# Side-chain requirements of a minibinder against a Micromonosporaceae N-acetyltransferase domain

A tryptophan on a β-strand was the most distinctive residue of the site examined here, on an N-acetyltransferase domain-containing protein from Micromonosporaceae. All structures and outcomes below were computed, and none was measured.

Target sequence: MGRADNAHRQRWRRPSSARQGDIVTAVVSHVRWPCPDEPGVPARYFWAMAVDTAHQHRGHGRRLLTAVAALARASGELVMWADARESAVGFYVACGARVSGEPYVDDGSGLIVRHVVFTIS

Starting 88-residue minibinder: MEEFKDEKGEISMKKINEKDGYYELYFYEKTPKGPEPIAIIIADPSVSPEELAKLFIEKYKEYKKNKKSFYEVIKDVLKKFSSNYIYF

Here is the predicted structure of the unmutated complex.
């Protein structure tokens, strides 16, 4: 792909003041992995969930969770779960999660987290 | 539906649900038991799905070779598109 093709695509794209254009708004990673609080239950762990700040409260986080749940169901998993930072617990509970276990310090982030668990129906 | 695979067929992507002005990319990794889902990305239609998929796959392979942590991979992909993300 030549330099002119890239410049052409960039020139016709125009972000608005309410939207940046050319944006990845949300991402989540996930894998089959047991929940420590639900031994023996087929489960899907999700992590590295991020949403663009300009798109906060536009439903993109919930849209990701709905998509992971559908994949979990198709894979025969009965729960999906994450290590939720305190500031995100309210969001997950509003999306239908239950809080499980006690708060602990996540070694990777240094944040106080606790498990949030969604039942896959 | 639009689909993309890397040259060896080890990582694949499907584009789904171009609604509300945004599309979703679903990424899969080949395993002996079949494709396993590994990530979902939501993006603006002005972002080329093929270019985004190539970028994610390149960075995911760096993670698999222990060159970067997975969070670094995600941050490397995201920084091409915005300066600020909220992590959950």
């Amino acid at each position: 792909m030549g330099r002119a093709d890239n410049a052409h695509r960039q020139r016709w794209r125009r972000p608005s003041s309410a939207r940046q254009g050319d944006i990845v708004t949300a991402v989540v990673s996930h894998v089959r992995w047991p929940c420590p609080d639900e031994p023996g239950v087929p489960a899907r762990y999700f992590w590295a969930m991020a949403v663009d700040t300009a798109h906060q409260h536009r439903g993109h986080g919930r849209r990701l969770l709905t998509a992971v749940a559908a994949l979990a169901r198709a894979s025969g998993e009965l729960v999906m779960w994450a290590d939720a930072r305190e500031s995100a617990v309210g969001f997950y509970v509003a999306c239908g999660a239950r809080v499980s276990g006690e708060p602990y310090v996540d070694d990777g982030s240094g944040l106080i987290v606790r498990h949030v668990v969604f039942t896959i129906s | 539906m639009e689909e993309f695979k890397d040259e060896k067929g080890e990582i694949s992507m499907k584009k789904i649900n171009e609604k509300d002005g945004y599309y979703e990319l679903y990424f899969y990794e080949k395993t002996p038991k079949g494709p396993e889902p590994i990530a979902i990305i939501i993006a603006d239609p002005s972002v080329s799905p093929e270019e985004l998929a190539k970028l994610f796959i390149e960075k995911y392979k760096e993670y698999k070779k222990n060159k970067k942590s997975f969070y670094e991979v995600i941050k490397d992909v995201l920084k091409k598109f915005s300066s600020n993300y909220i992590y959950f």

In the starting model, the binder's second helix lay against that tryptophan, target W47. Binder strand 4 paired with target T25 to H30, strand 5 ran along target M49 to T53, and several hydrophobic binder residues surrounded target V24. Each design was made from, and compared with, the best one so far, called the reference. Mutated positions always belong to the binder.

## 1. Positions 52 and 87

The mutations L to I at position 52 and Y to W at position 87 were predicted to stabilize binding. In helix 1, isoleucine kept leucine's contact with target V24. On strand 5, the larger indole reached target A48 as well as A50, and binder F81 gained backbone hydrogen bonds to target I23 and V24. Neither mutation could be credited alone, and both entered the new reference.

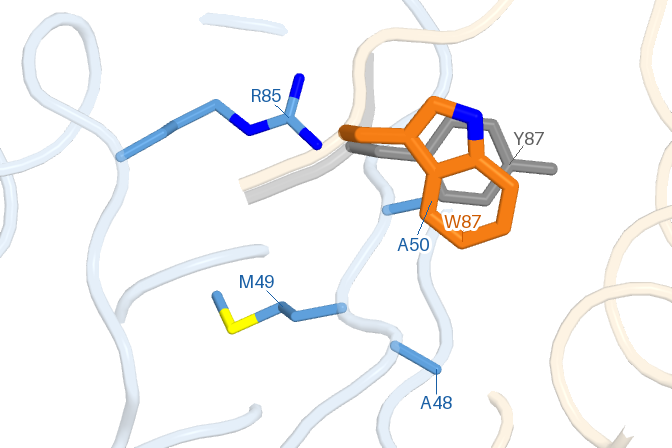
Y to W at position 87 beside target A48, M49, A50 and R85, with the old side chain gray, the new one orange and target residues blue. Throughout, dashed lines are the polar contacts of just the one model drawn; the text goes by what most predictions agree on, which may be fewer bonds.

## 2. Positions 70 and 71

With F to R at position 70 and Y to K at position 71, the binder was expected to bind about equally well. In helix 2, arginine still lay against target S29 and W47 and added a hydrogen bond to the target H30 backbone. Lysine lost target W47 and brought positive charge near target R85. Gain and loss may have cancelled, and the reference stood.

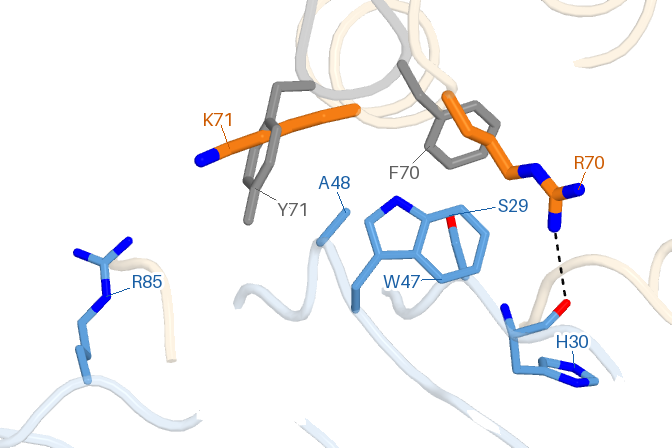
F to R at position 70 and Y to K at position 71, with target S29, H30, W47, A48 and R85.

## 3. Positions 22 and 47

The model indicated that Y to A at position 22 and V to M at position 47 greatly weakened the interface. The loop tyrosine had rested against target T25, H55 and H60 and hydrogen-bonded to H55, whereas alanine only grazed target R63. Methionine preserved the contact with target I23, so the missing ring was the likelier cause. Neither mutation was kept.

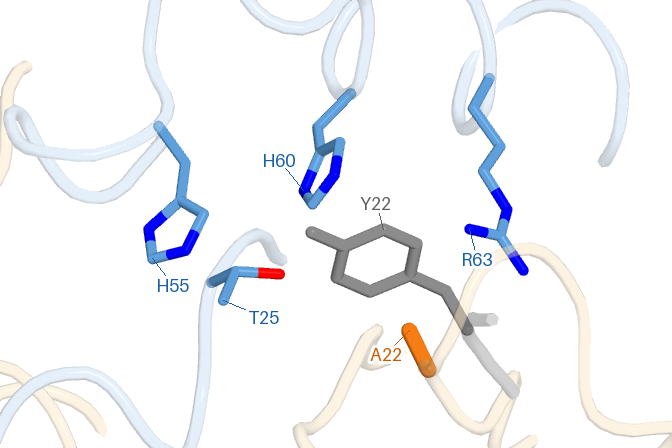
Y to A at position 22, with target T25, H55, H60 and R63.

## 4. Positions 24 and 82

The combination of E to W at position 24 and S to Y at position 82 was computed to be strongly destabilizing for binding. On strand 3, tryptophan touched target R63 and L64 but could not replace glutamate's salt bridge to R63. Tyrosine forfeited the loop serine's hydrogen bonds to target R19 and D52 and found no lasting partner. Either polar loss could have mattered, and the design was dropped.

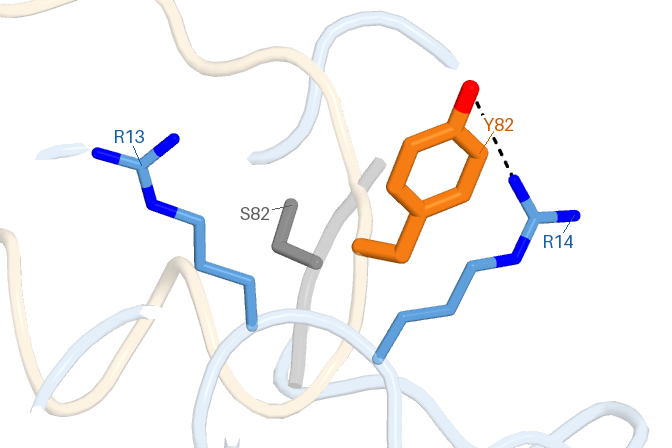
S to Y at position 82, with target R13 and R14 and the old binder superposed on the new pose.

## 5. Positions 81 and 88

Given F to N at position 81 and F to V at position 88, the binder was predicted to bind worse. Asparagine retained the contacts with target I23 and V24, although it offered less nonpolar surface. At the C-terminus, valine reached target Y92 but lost target V51, A88 and F91, suggesting that it underfilled this hydrophobic pocket. Both phenylalanines were retained.

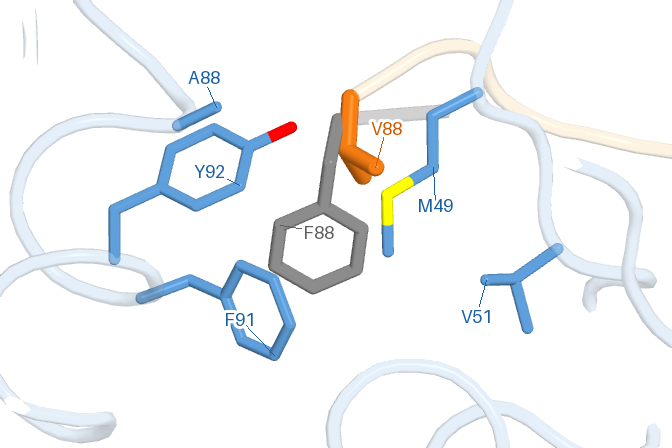
F to V at position 88, with target M49, V51, A88, F91 and Y92.

## 6. Positions 47 and 81

In the model, V to A at position 47 and F to L at position 81 weakened the interface. Alanine touched target D22 instead of I23, while leucine kept only its packing against target V24. Both smaller loop residues thus withdrew from target I23, a plausible source of the decline. The reference was unchanged.

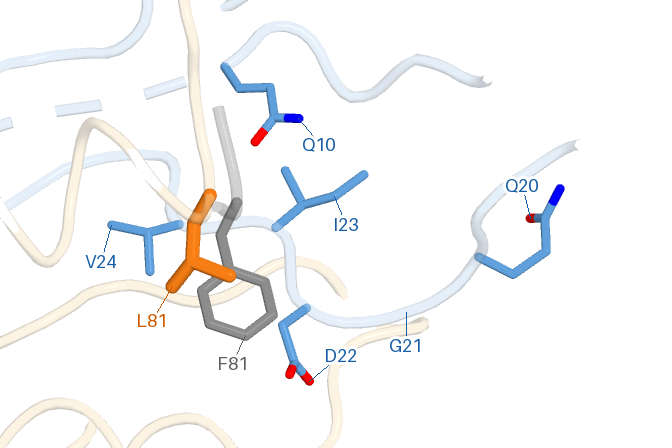
F to L at position 81, with target Q10 and Q20 to V24.

## 7. Positions 39 and 42

The mutations A to F at position 39 and I to A at position 42 were predicted to be roughly neutral for binding. Both lay on strand 4. Alanine preserved the backbone pairing but gave up packing against target A26, H60, R63 and L64. Phenylalanine spread over target V27, V28 and S29, possibly compensating, so the result did not show that isoleucine was dispensable. Neither was carried forward.

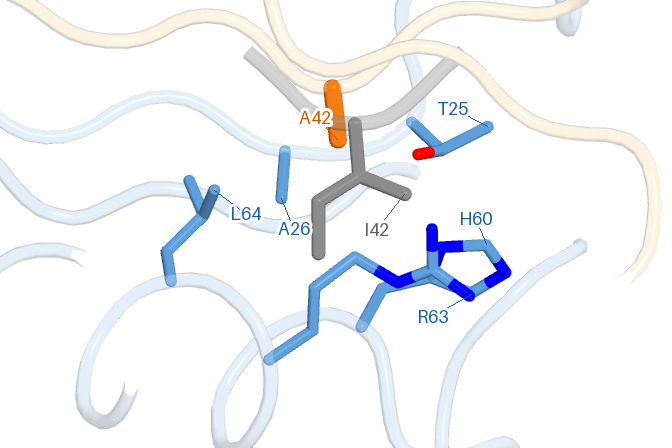
I to A at position 42, with target T25, A26, H60, R63 and L64.

## 8. Positions 81 and 87

When F to T at position 81 and W to Y at position 87 were introduced, modelled binding was worse. Threonine touched target D22, I23 and V24 without the earlier backbone hydrogen bonds, and tyrosine kept target A50 but lost A48. Reduced aromatic surface at either position could have been responsible. The design was set aside.

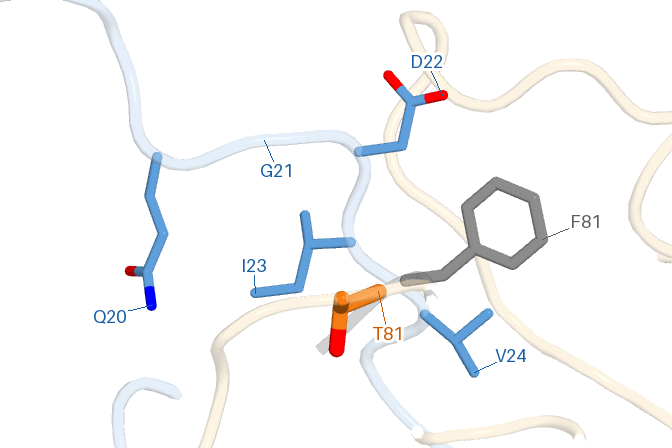
F to T at position 81, with target Q20 to V24.

## 9. Positions 77 and 81

The calculation indicated that V to L at position 77 and F to M at position 81 weakened the interface. Position 77, in helix 2, lost a marginal contact with target V24, and binder I52 also disengaged from that valine. Methionine reproduced phenylalanine's contacts, so the contacts explained the decline only poorly. Neither mutation was adopted.

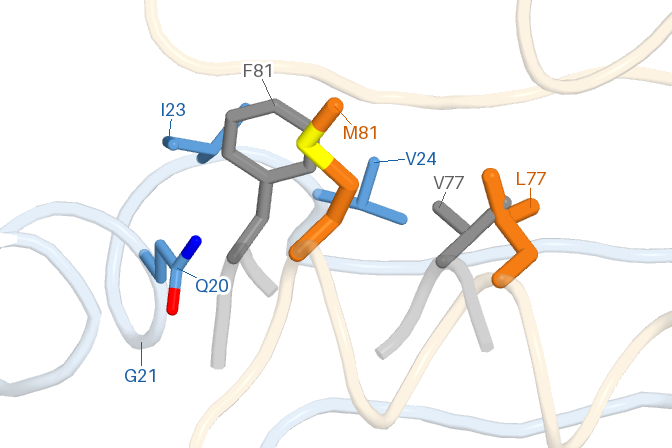
F to M at position 81 and V to L at position 77, with target Q20, G21, I23 and V24.

## 10. Positions 40 and 44

Together, I to R at position 40 and D to Y at position 44 were predicted to destabilize binding severely. From strand 4, isoleucine had filled a largely nonpolar patch formed by target V28, H30, L64, A67, V68 and L71. Arginine kept the backbone pairing but lay only against target A67, probably because its charge suited the patch poorly. The loop tyrosine added contacts with target W12, R14, T25 and H55 without rescuing the design, which was discarded.

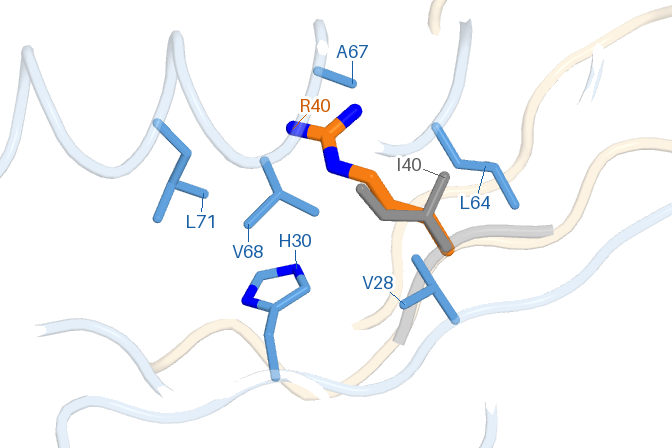
I to R at position 40, with target V28, H30, L64, A67, V68 and L71.

## 11. Positions 82 and 86

With S to P at position 82 and I to R at position 86, predicted binding was about the same. Proline exchanged serine's hydrogen bonds for packing against target I23. On strand 5, arginine stayed paired with target V51 and hydrogen-bonded to the target S87 backbone. Binder F81 lost its backbone hydrogen bonds without an evident net penalty. The reference remained in place.

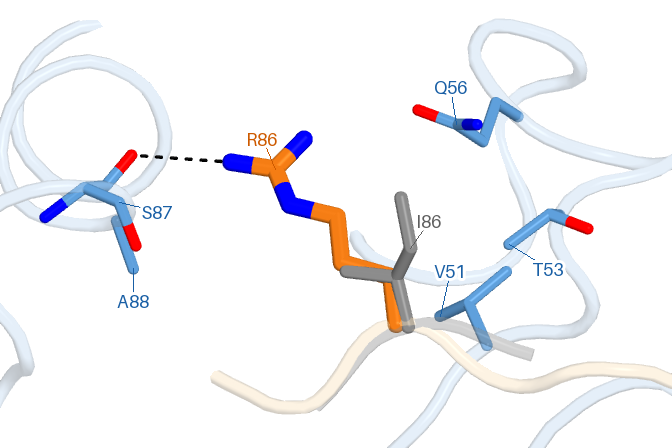
I to R at position 86, with target V51, T53, Q56, S87 and A88.

## 12. Positions 62, 70, 82 and 87

According to the model, E to K at position 62, F to Q at position 70, S to N at position 82 and W to Y at position 87 strengthened the interface. Glutamine stayed against target S29 and W47 while adding a hydrogen bond to S29. Asparagine bonded to both target D52 and the target V24 backbone, and tyrosine covered target A48 and A50 as tryptophan had. The new lysine, in helix 1, made no persistent target contact, although binder K67 now engaged target Y45.

Amides can both donate and accept hydrogen bonds, which may have suited these polar spots, but no single contribution was isolated. All four mutations passed into the new reference.

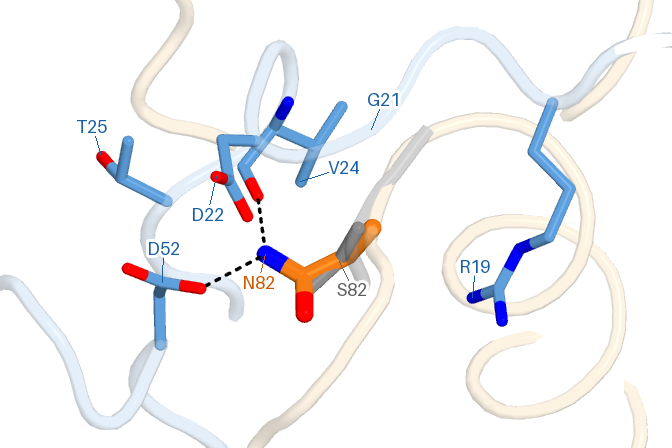
S to N at position 82, with target R19, G21, D22, V24, T25 and D52.

## 13. Positions 81 and 86

The mutations F to I at position 81 and I to R at position 86 were computed to be highly destabilizing for binding. Isoleucine touched target I23 and V24 without the backbone hydrogen bonds, the binder shifted on the target, and binder K67 left target W47. Arginine again reached target S87. Because it had been tolerated in design 11, albeit in another background, suspicion fell mainly on position 81. Neither was kept.

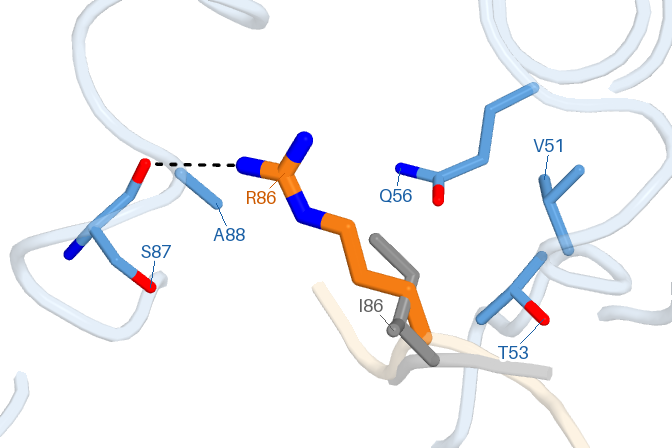
I to R at position 86, beside target V51, T53, Q56, S87 and A88.

## 14. Positions 37 and 52

With P to G at position 37 and I to L at position 52, the binder was expected to bind better. Glycine gave up proline's packing against target H30 and L71, but neighboring binder E36 gained contact with target V31 and a salt bridge to target R44. A more flexible strand 4 may have allowed this. Leucine still touched target V24, and binder F81 again lost its backbone hydrogen bonds, suggesting that they were not essential. This design became the reference, with the credit unresolved between its mutations.

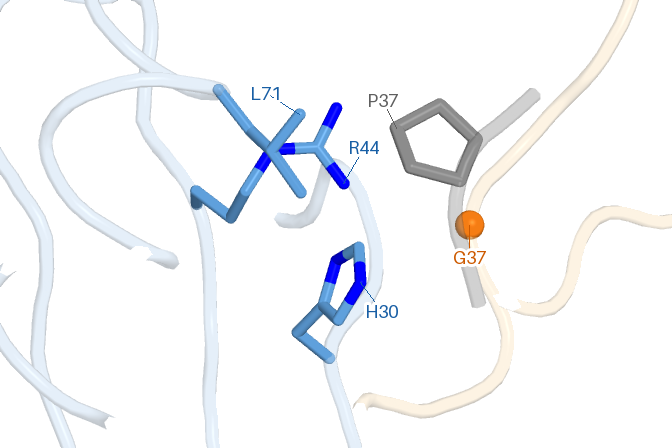
P to G at position 37, with target H30, R44 and L71.

## 15. Positions 71 and 87

Modelling indicated that Y to L at position 71 and Y to R at position 87 weakened the interface substantially. Leucine kept target W47 but lost target A48, G108 and S109. Arginine left target A50 and approached the likewise positive target R85, and the binder's placement changed. Lost ring packing and charge repulsion were both plausible causes. The reference kept its tyrosines.

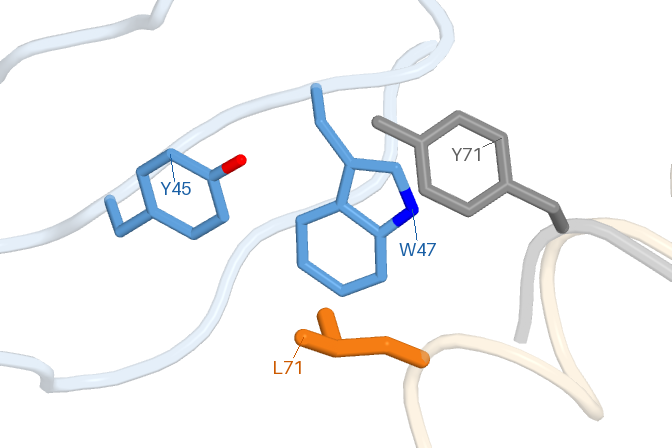
Y to L at position 71, with target Y45 and W47 and the old binder superposed on the new pose.

## 16. Positions 47 and 51

The pairing of V to E at position 47 and E to D at position 51 was predicted to destabilize binding. The new glutamate kept target I23 but lost target D22, an acidic neighbor that may have disfavored another carboxylate. Position 51, in helix 1, had no stable target contact in either form. The design was not pursued.

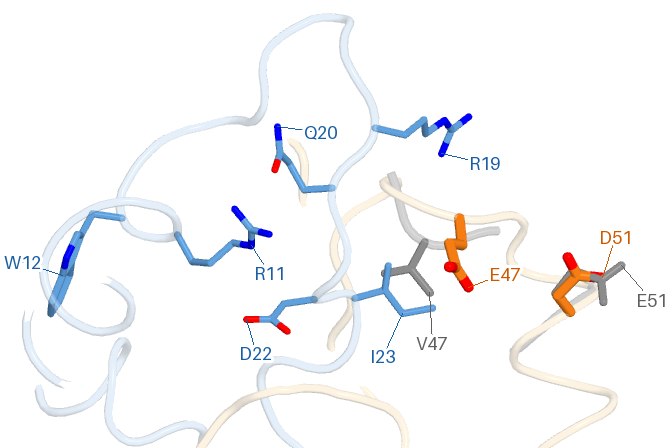
V to E at position 47 and E to D at position 51, with target R11, W12, R19, Q20, D22 and I23.

## 17. Positions 19, 24, 47 and 71

Given K to D at position 19, E to Y at position 24, V to L at position 47 and Y to D at position 71, the binder was predicted to bind far worse. The salt bridge to target R63 moved from strand position 24 to loop position 19, and leucine lost target D22. Binder D71 hydrogen-bonded to target W47 but no longer reached target A48, G108 or S109. The new polar contacts apparently did not offset the losses, and all four mutations were dropped.

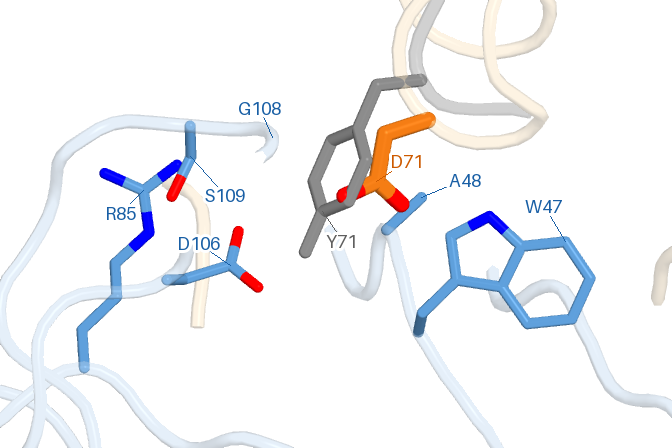
Y to D at position 71, with target W47, A48, R85, D106, G108 and S109.

## 18. Positions 47 and 81

In the model, V to L at position 47 and F to S at position 81 sharply weakened the interface. Leucine again touched only target I23, while serine abandoned target I23 and V24 for G21. Every design replacing binder F81 had fared worse, which pointed to a need for its ring, although it was never mutated alone. The reference stood.

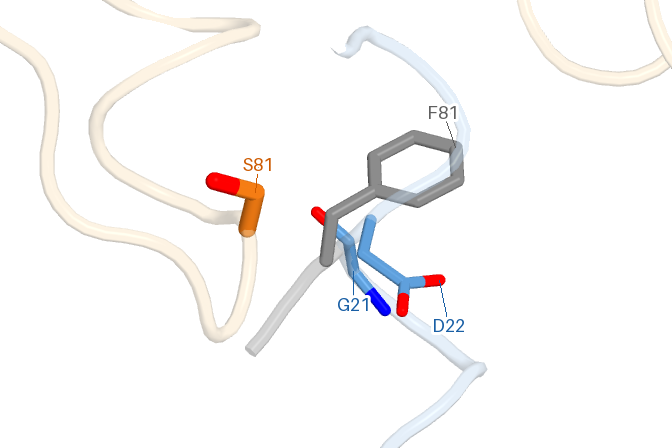
F to S at position 81, with target G21 and D22 and the old binder superposed on the new pose.

## Overall best design

Design 14 was the best, with a confidently modelled interface and far better predicted binding than the start. It carried P to G at position 37, E to K at position 62, F to Q at position 70 and S to N at position 82. Positions 52 and 87 had returned to their starting residues.

Final sequence: MEEFKDEKGEISMKKINEKDGYYELYFYEKTPKGPEGIAIIIADPSVSPEELAKLFIEKYKKYKKNKKSQYEVIKDVLKKFNSNYIYF

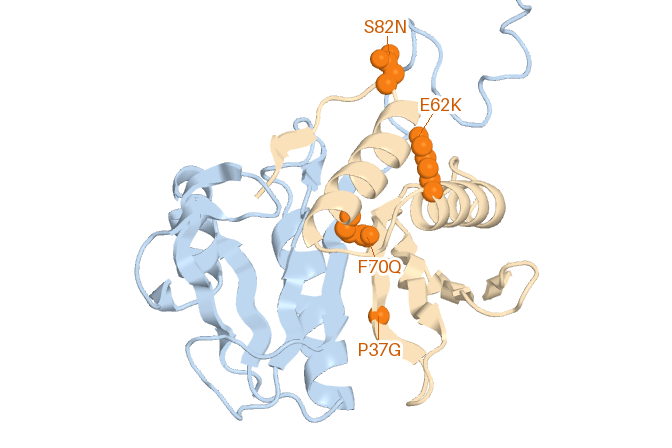
The final complex, with the target pale blue, the binder pale orange and side chains differing from the start as orange spheres.

## What the target wanted from a binder

The predictions favored backbone pairing along binder strands 4 and 5, supported by nonpolar side chains. Binder I40 filled the patch around target L64 and V68, F81 covered target I23 and V24, and F88 occupied the pocket by target F91. Aromatic residues were also favored at binder positions 22, 71 and 87, and no design replacing binder V47 matched its reference.

Among polar contacts, the favored designs kept binder E24 against target R63. The best also had amides at positions 70 and 82, glycine at 37 beside the salt-bridging binder E36, and binder K67 paired with target D83, D106 and D107.

The predictions disfavored designs that put charge into the patch at position 40, an acid beside target D22, arginine at 87 near target R85, or a bulky ring at 24 or 82, as well as those removing the rings at 22, 81 or 88. Because mutations always came in groups, each of these preferences remained an inference.